Substitutions in a helical minibinder against a KilA-N DNA-binding domain

The surface that this binder covers is made largely of loops. It runs along an extended segment near the target's N-terminus, rich in aliphatic side chains, and continues over adjoining helices and loops that carry both nonpolar and charged groups. The target is a KilA-N DNA-binding domain-containing protein from the FCB group of bacteria, and the binder is a helical protein of 83 residues. All structures and binding outcomes described here come from computation, and none has been measured.

Target sequence: MAKVKNSIKLVLPDEAVISRIYLIRGKKVMLDRDLAEMYGVETRVLNQAVQRNIDRFPKDFIFQLSIKEFENWKSQTVISNSVKMGLRKRPFAFTEQGVSMLSGVLNSAIAVQVHIQIIRIFTKMRDVVDQ

Starting binder sequence: SALKQLLKSADGQFSLDGGKEVKKTYAKEIEELKALADNPGAEVTAEDYAKVLPIFRALYEVNPDSVVLKAYIEQLERFLAAQ

In silico complex, binder last:
Amino acid sequence: MAKVKNSIKLVLPDEAVISRIYLIRGKKVMLDRDLAEMYGVETRVLNQAVQRNIDRFPKDFIFQLSIKEFENWKSQTVISNSVKMGLRKRPFAFTEQGVSMLSGVLNSAIAVQVHIQIIRIFTKMRDVVDQ
Amino acid sequence: SALKQLLKSADGQFSLDGGKEVKKTYAKEIEELKALADNPGAEVTAEDYAKVLPIFRALYEVNPDSVVLKAYIEQLERFLAAQ
């Protein structure tokens, strides 16, 4: 009881995670930049881990947005002009399977809890569609 | 610790456009907070968490689309208000 006020537990609300799941090529995906932010790593670090383990990421786990998909994503997304100008590379998109594999290559305690939350949200979104 | 989680999240933000300026502005505070987070014998206080808040607010100003920054700022504000 005495230590509860002095400890803080940081969690992402489910709606924050859901707002970063996009429908691209008919698949629910998350982008490398958003995953990196949620895992608390640089996007460069995330992508390097994927490259070191590329045999674990077949084309149905990961793909790079096409030019048209990237422009469409930018037009749909409420982001500032300064952020849009900083987006020089087309993002990589991860399907649910790709996200699952990503947790195995990013050795981080924060990634474990965030990963569980993301997987539960993918399951919840699947249940909504089935209804 | 929550301090480690906050600083790790901030590190991801410092590499974004505008985040490098925030890192430079708060370099001393960031160094002190990281040293505290890496010290297993240190007790992290509400005052230490209060030093994190302006850093996160500055990061949010340059990246207002961040759902992570928004969530952590709100939770940090609620935590500090309860102290």

The binder presents mainly its first and fourth helices. From helix 1, Ala2, Gln5 and Leu6 meet the target's Ile8 and Leu10, while Gln13 hydrogen-bonds to the target's Glu37. Helix 4, from Val67 to Phe79, follows the target's N-terminal segment. Each round alters the template, meaning the best design up to that point, and is compared with it. Residues belong to the binder unless assigned to the target.

Round 1 makes the substitution Val68Asn, and predicted binding is far weaker. Val68, in helix 4, nestles against the target's Leu12, Glu37 and Met38, whereas asparagine keeps only the contact with the glutamate. Nearby, Asp65 loses its hydrogen bond to the backbone of the target's Ser80. Asparagine is close to valine in size, so the likely problem is polarity: an amide is costly to remove from water, and leucine and methionine side chains offer it little in return. Val68 stays.

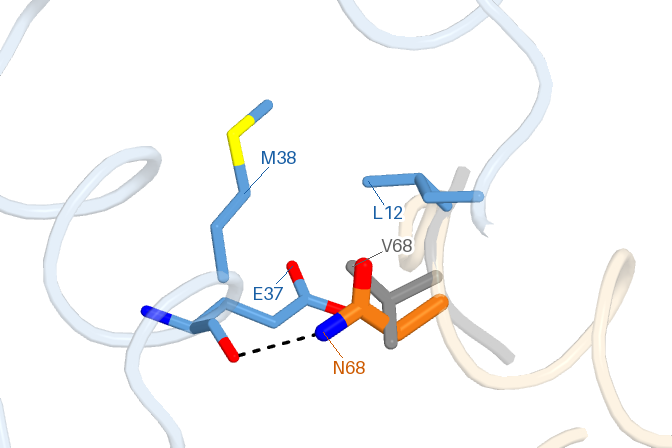
Val68Asn beside the target's Leu12, Glu37 and Met38, with the old side chain gray, the new one orange and target residues blue. Dashes in these pictures mark polar contacts in a single prediction; some don't hold up in repeat predictions, and the text doesn't count them.

In round 2, Val62Ile leaves predicted affinity about the same. Val62, in helix 3, has no persistent contact with the target, and the slightly longer isoleucine only grazes the target's Ser82. The extra carbon apparently buries too little surface to matter, and the template is unchanged.

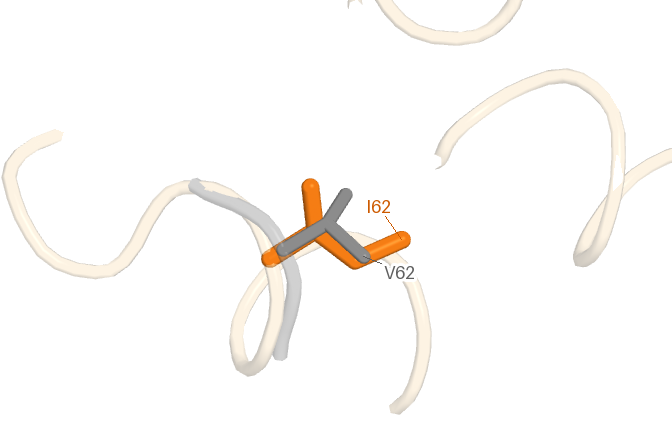
Val62Ile, with no target residue near enough to draw.

Round 3 combines Val67Ala/Ala82Val, and predicted affinity falls. At the start of helix 4, Val67 rests against the target's Ala16 and Arg20, an arginine whose long aliphatic stem can serve as a packing surface. Alanine reaches only the target's Ala16. Position 82 lies away from the interface with either side chain, so the shortening at 67 is the more plausible cause, although the pair does not isolate it. Neither substitution is kept.

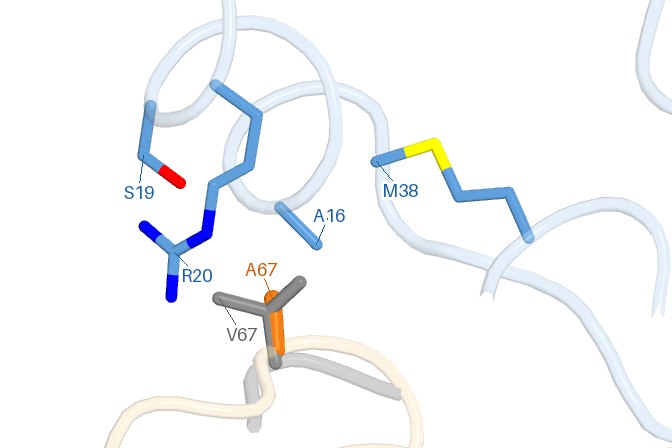
Val67Ala with the target's Ala16, Ser19, Arg20 and Met38.

With Val67Ala/Gln83Asp in round 4, predicted binding is weaker. Ala67 again fails to reach the target's Arg20. At the binder's C-terminus, Gln83 brushes the target's Asn6, and aspartate gives up even that. Two different pairs sharing Val67Ala now show the same lost contact and a similar decline, which strengthens the inference that valine's bulk is useful here. The template stands.

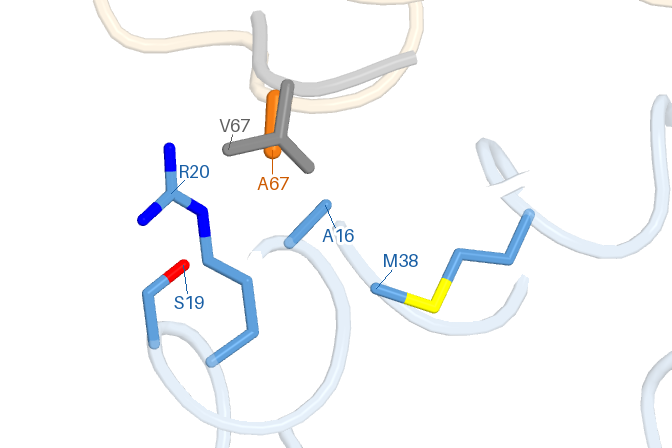
Val67Ala among the target's Ala16, Ser19, Arg20 and Met38.

Round 5 tests Asp65Leu, with no appreciable change in predicted affinity. Asp65, in the loop before helix 4, touches the target's Ile79 and hydrogen-bonds to the backbone of the target's Ser80. Leucine trades these for nonpolar contacts with the target's Val78 and Val83, while the main-chain hydrogen bond from position 65 to the target's Arg20 survives. Elsewhere, Gln5 parts from the target's Ile110 and Ala71 from the target's Pro13. Gains and losses may simply cancel, and the leucine is not adopted.

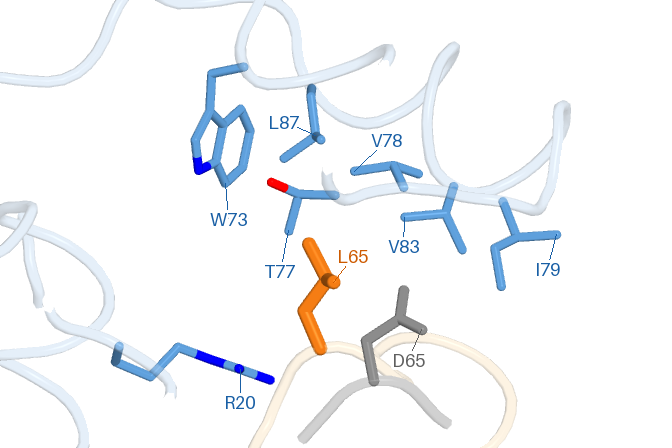
Asp65Leu with nearby target residues, including Arg20, Val78, Ile79 and Val83.

Predicted affinity falls in round 6, which introduces Tyr49Arg/Leu69Phe. Tyr49, in helix 3, lies against the target's Ile8, and arginine does not maintain this contact. Position 69, in helix 4, only skims the target's Glu37 as either leucine or phenylalanine. Gln5 also loses touch with the target's Ile110, and Gln13 loses its hydrogen bond to the target's Glu37. A new charge near a nonpolar patch could be responsible, as could a bulky ring that shifts the helices. The pair cannot distinguish these, and both are discarded.

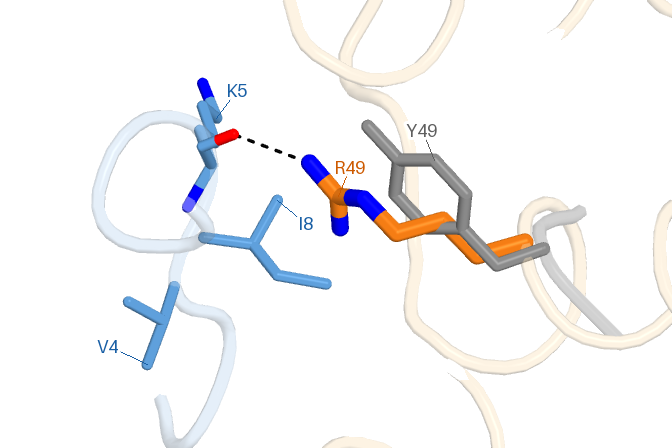
Tyr49Arg near the target's Val4, Lys5 and Ile8.

Round 7 makes Leu69His alone, and predicted binding is essentially unaltered. Like leucine, histidine has only glancing contact with the target's Glu37. The hydrogen bond from Gln13 to that glutamate disappears again, this time without evident cost, so its loss probably does not account for round 6. Leu69 remains.

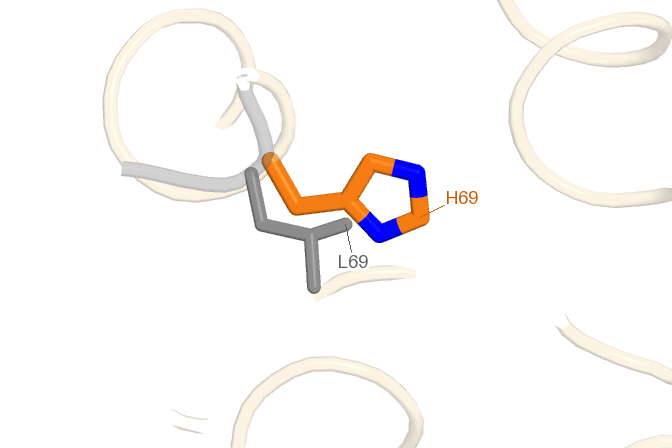
Leu69His, with no target residue close enough to show.

Asp65Ser, in round 8, holds predicted affinity about level. The small serine gives up the contacts with the target's Ile79 and Ser80 but keeps the main-chain hydrogen bond to the target's Arg20. Aspartate, leucine and serine thus perform alike, suggesting that any contribution from this position comes mostly through its backbone. The template keeps aspartate.

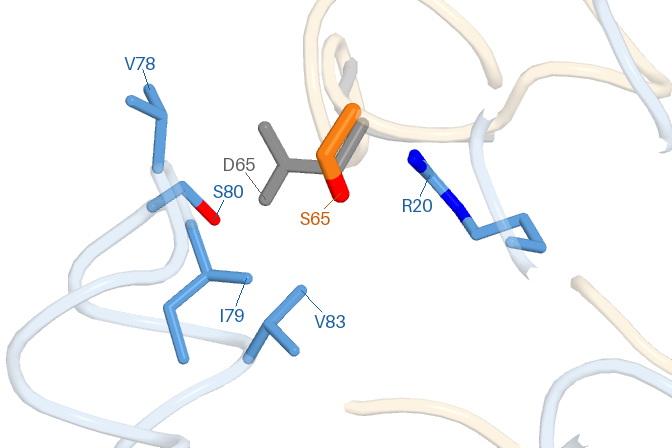
Asp65Ser with the target's Arg20, Val78, Ile79, Ser80 and Val83.

Round 9 brings Gln75Glu, and predicted binding is comparable to the template's. Gln75, in helix 4, lies against the target's Leu10 and hydrogen-bonds to the backbone of the target's Val11. Glutamate turns instead to the target's Lys9, touching it and bonding to its backbone. An extended loop exposes main-chain polar groups, and one partner along it seems to serve as well as another. Gln75 is retained.

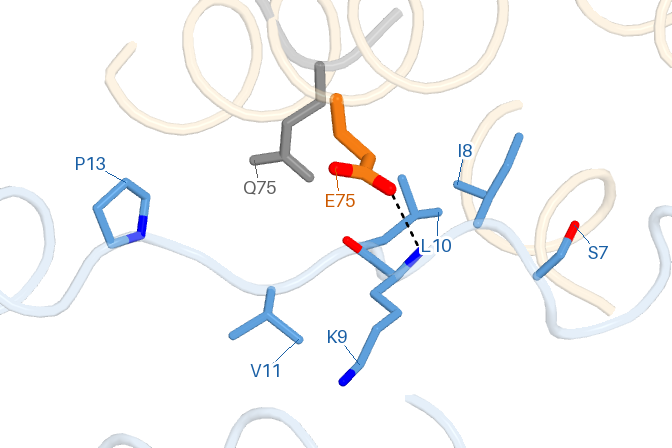
Gln75Glu beside the target's Ser7, Ile8, Lys9, Leu10, Val11 and Pro13.

In round 10, Val67Glu/Gln75Leu makes predicted binding far weaker. The binder can no longer be placed reliably on the target, so there are no new contacts to interpret. From the template, one can infer that glutamate puts a charge where valine fitted against the target's Ala16 and Arg20, and that leucine cannot supply a side-chain hydrogen bond to the target's backbone. Either or both may be at fault, and the neighboring arginine is evidently not enough to make the pair favorable. Both are dropped.

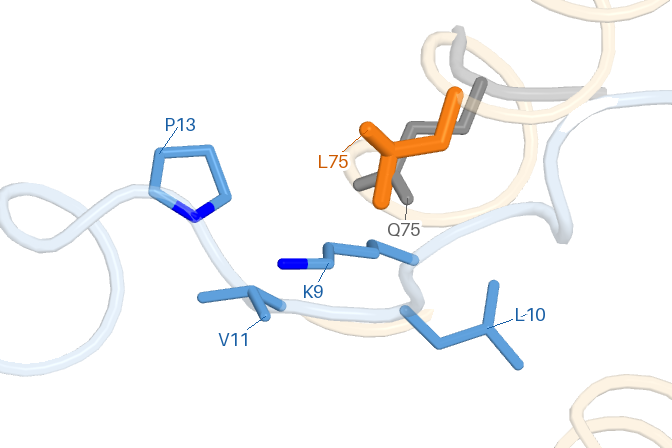
Gln75Leu with the target's Lys9, Leu10, Val11 and Pro13.

Round 11 tries Tyr49Val, which barely moves predicted affinity. Valine does not hold the tyrosine's contact with the target's Ile8, so that contact appears dispensable, perhaps because Ala2, Leu76 and Phe79 also surround the isoleucine. The decline in round 6 therefore more likely reflects the arginine itself, the phenylalanine, or their combination. Tyr49 stays.

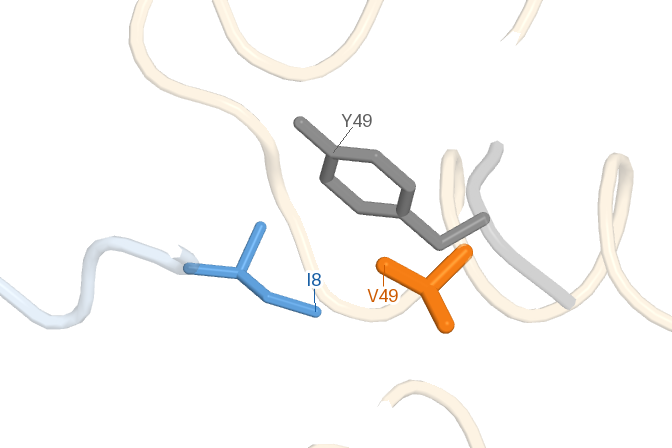
Tyr49Val next to the target's Ile8.

Round 12 pairs Leu6Ala/Leu16Lys, and predicted affinity rises. In helix 1, Leu6 sits against the target's Leu10, which alanine only just reaches. In the loop that follows, Leu16 has no lasting target contact, while lysine comes to the edge of the target's Glu37. The contacts do not readily explain the gain. The smaller side chain may relieve crowding, or the lysine may be attracted to the acidic surface, but neither is tested alone. Both enter the template.

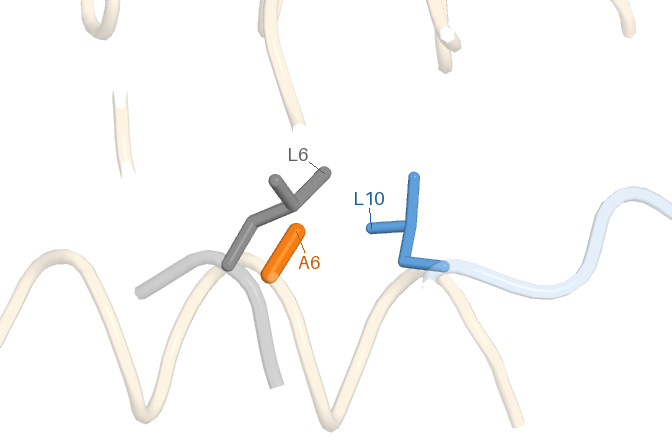
Leu6Ala beside the target's Leu10.

On this new template, round 13 applies Lys8Arg/Lys34Arg, and predicted binding is no stronger or weaker to speak of. Lys8, in helix 1, leans on the target's Ile110. Arginine instead touches the target's Gly40 and hydrogen-bonds to the backbone of the target's Ala109. Position 34, in helix 2, is off the interface in both forms. Charge is conserved, and the exchange of contacts seems roughly even. Both lysines remain.

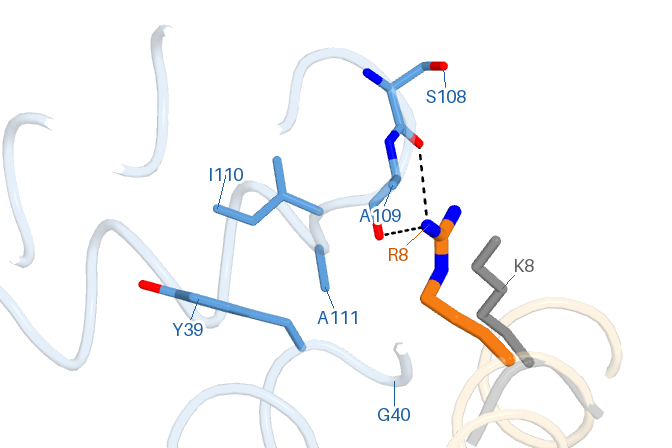
Lys8Arg with target residues including Gly40, Ala109 and Ile110.

Round 14 substitutes Gly12Val, and predicted binding is stronger. Gly12, in helix 1, has no side chain and makes only faint contact with the target's Gly40 and Val41. Valine settles against both, probably filling a gap with nonpolar surface. Farther away, Ala2 gains contact with the target's Leu10 and Phe79 with the target's Ser7, which suggests that the binder as a whole seats more closely. Val12 joins the template.

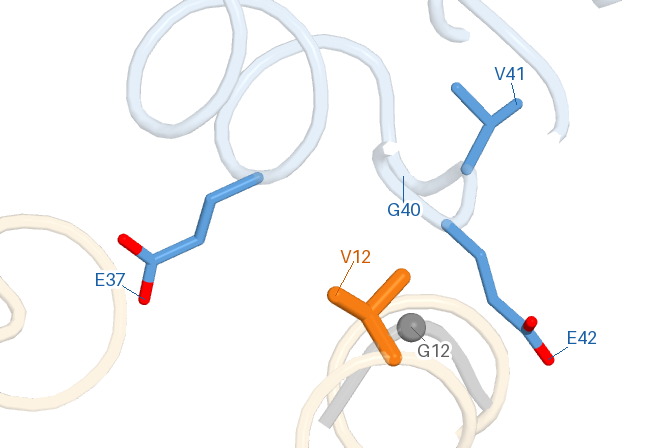
Gly12Val facing the target's Glu37, Gly40, Val41 and Glu42.

With Ala46Val in round 15, predicted affinity is much as before. Ala46, in helix 3, does not engage the target. Valine contacts the target's Ala2 and Val4 and forms a backbone-to-backbone hydrogen bond with that alanine. These residues lie at the target's N-terminal tip, which may be flexible enough that the cost of ordering it offsets the new contacts. The substitution is not carried forward.

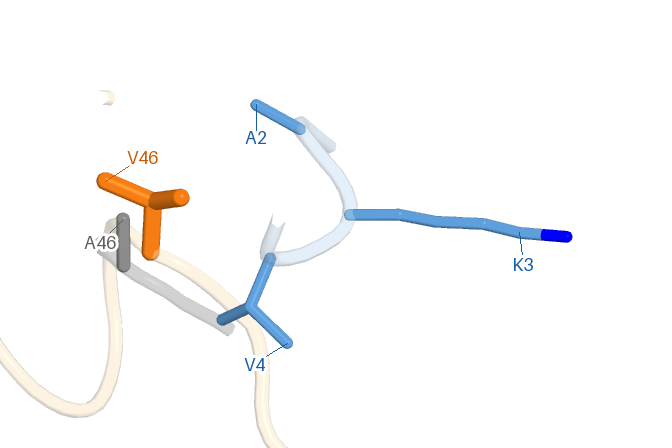
Ala46Val with the target's Ala2, Lys3 and Val4.

Round 16 makes Asn39Asp, and predicted binding holds steady. Neither side chain at this loop position keeps contact with the target, so the added charge presumably faces solvent. The template is unchanged.

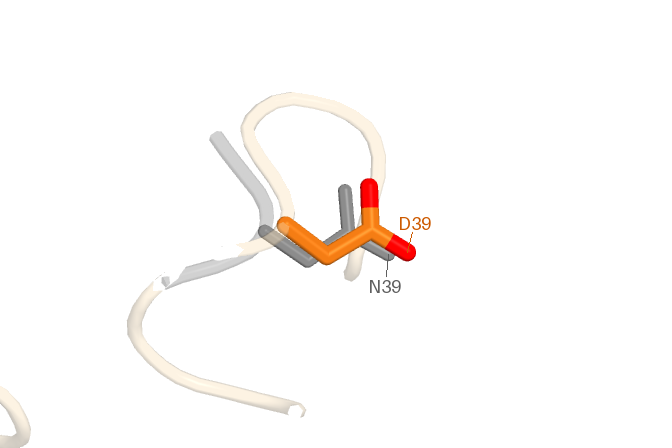
Asn39Asp, with no target residue within drawing range.

The best design overall is the template from round 14, carrying Leu6Ala/Gly12Val/Leu16Lys. Its predicted binding is far stronger than that of the starting binder, and its interface is modelled with confidence.

Final binder sequence: SALKQALKSADVQFSKDGGKEVKKTYAKEIEELKALADNPGAEVTAEDYAKVLPIFRALYEVNPDSVVLKAYIEQLERFLAAQ

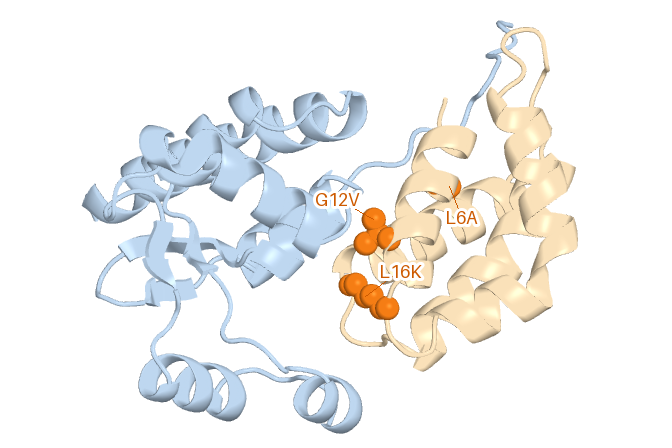
The whole final complex, with the target pale blue, the binder pale orange and the side chains that differ from the start as orange spheres.

For this target, the predictions favor compact nonpolar side chains at the close-fitting sites: valine at 68 against the target's Leu12 and Met38, valine at 12 against the target's Gly40 and Val41, and probably valine at 67 against the target's Ala16 and Arg20. Ala6 and Lys16 are favored as a pair. Ala2, Gln5, Tyr72, Leu76 and Phe79 cover the target's Ile8 and Leu10 in the model, though they are never varied. At 75, glutamine and glutamate do equally well, each bonding to the target's backbone, and position 65 accepts quite different side chains while keeping its main-chain bond.

The predictions argue against a polar amide at 68, against the tested pairs that shrink or charge position 67, and against Arg49 together with Phe69. They give little reward for new contacts at the rim or on the target's N-terminal tip, favoring instead a closer fit to the surface that helices 1 and 4 already cover.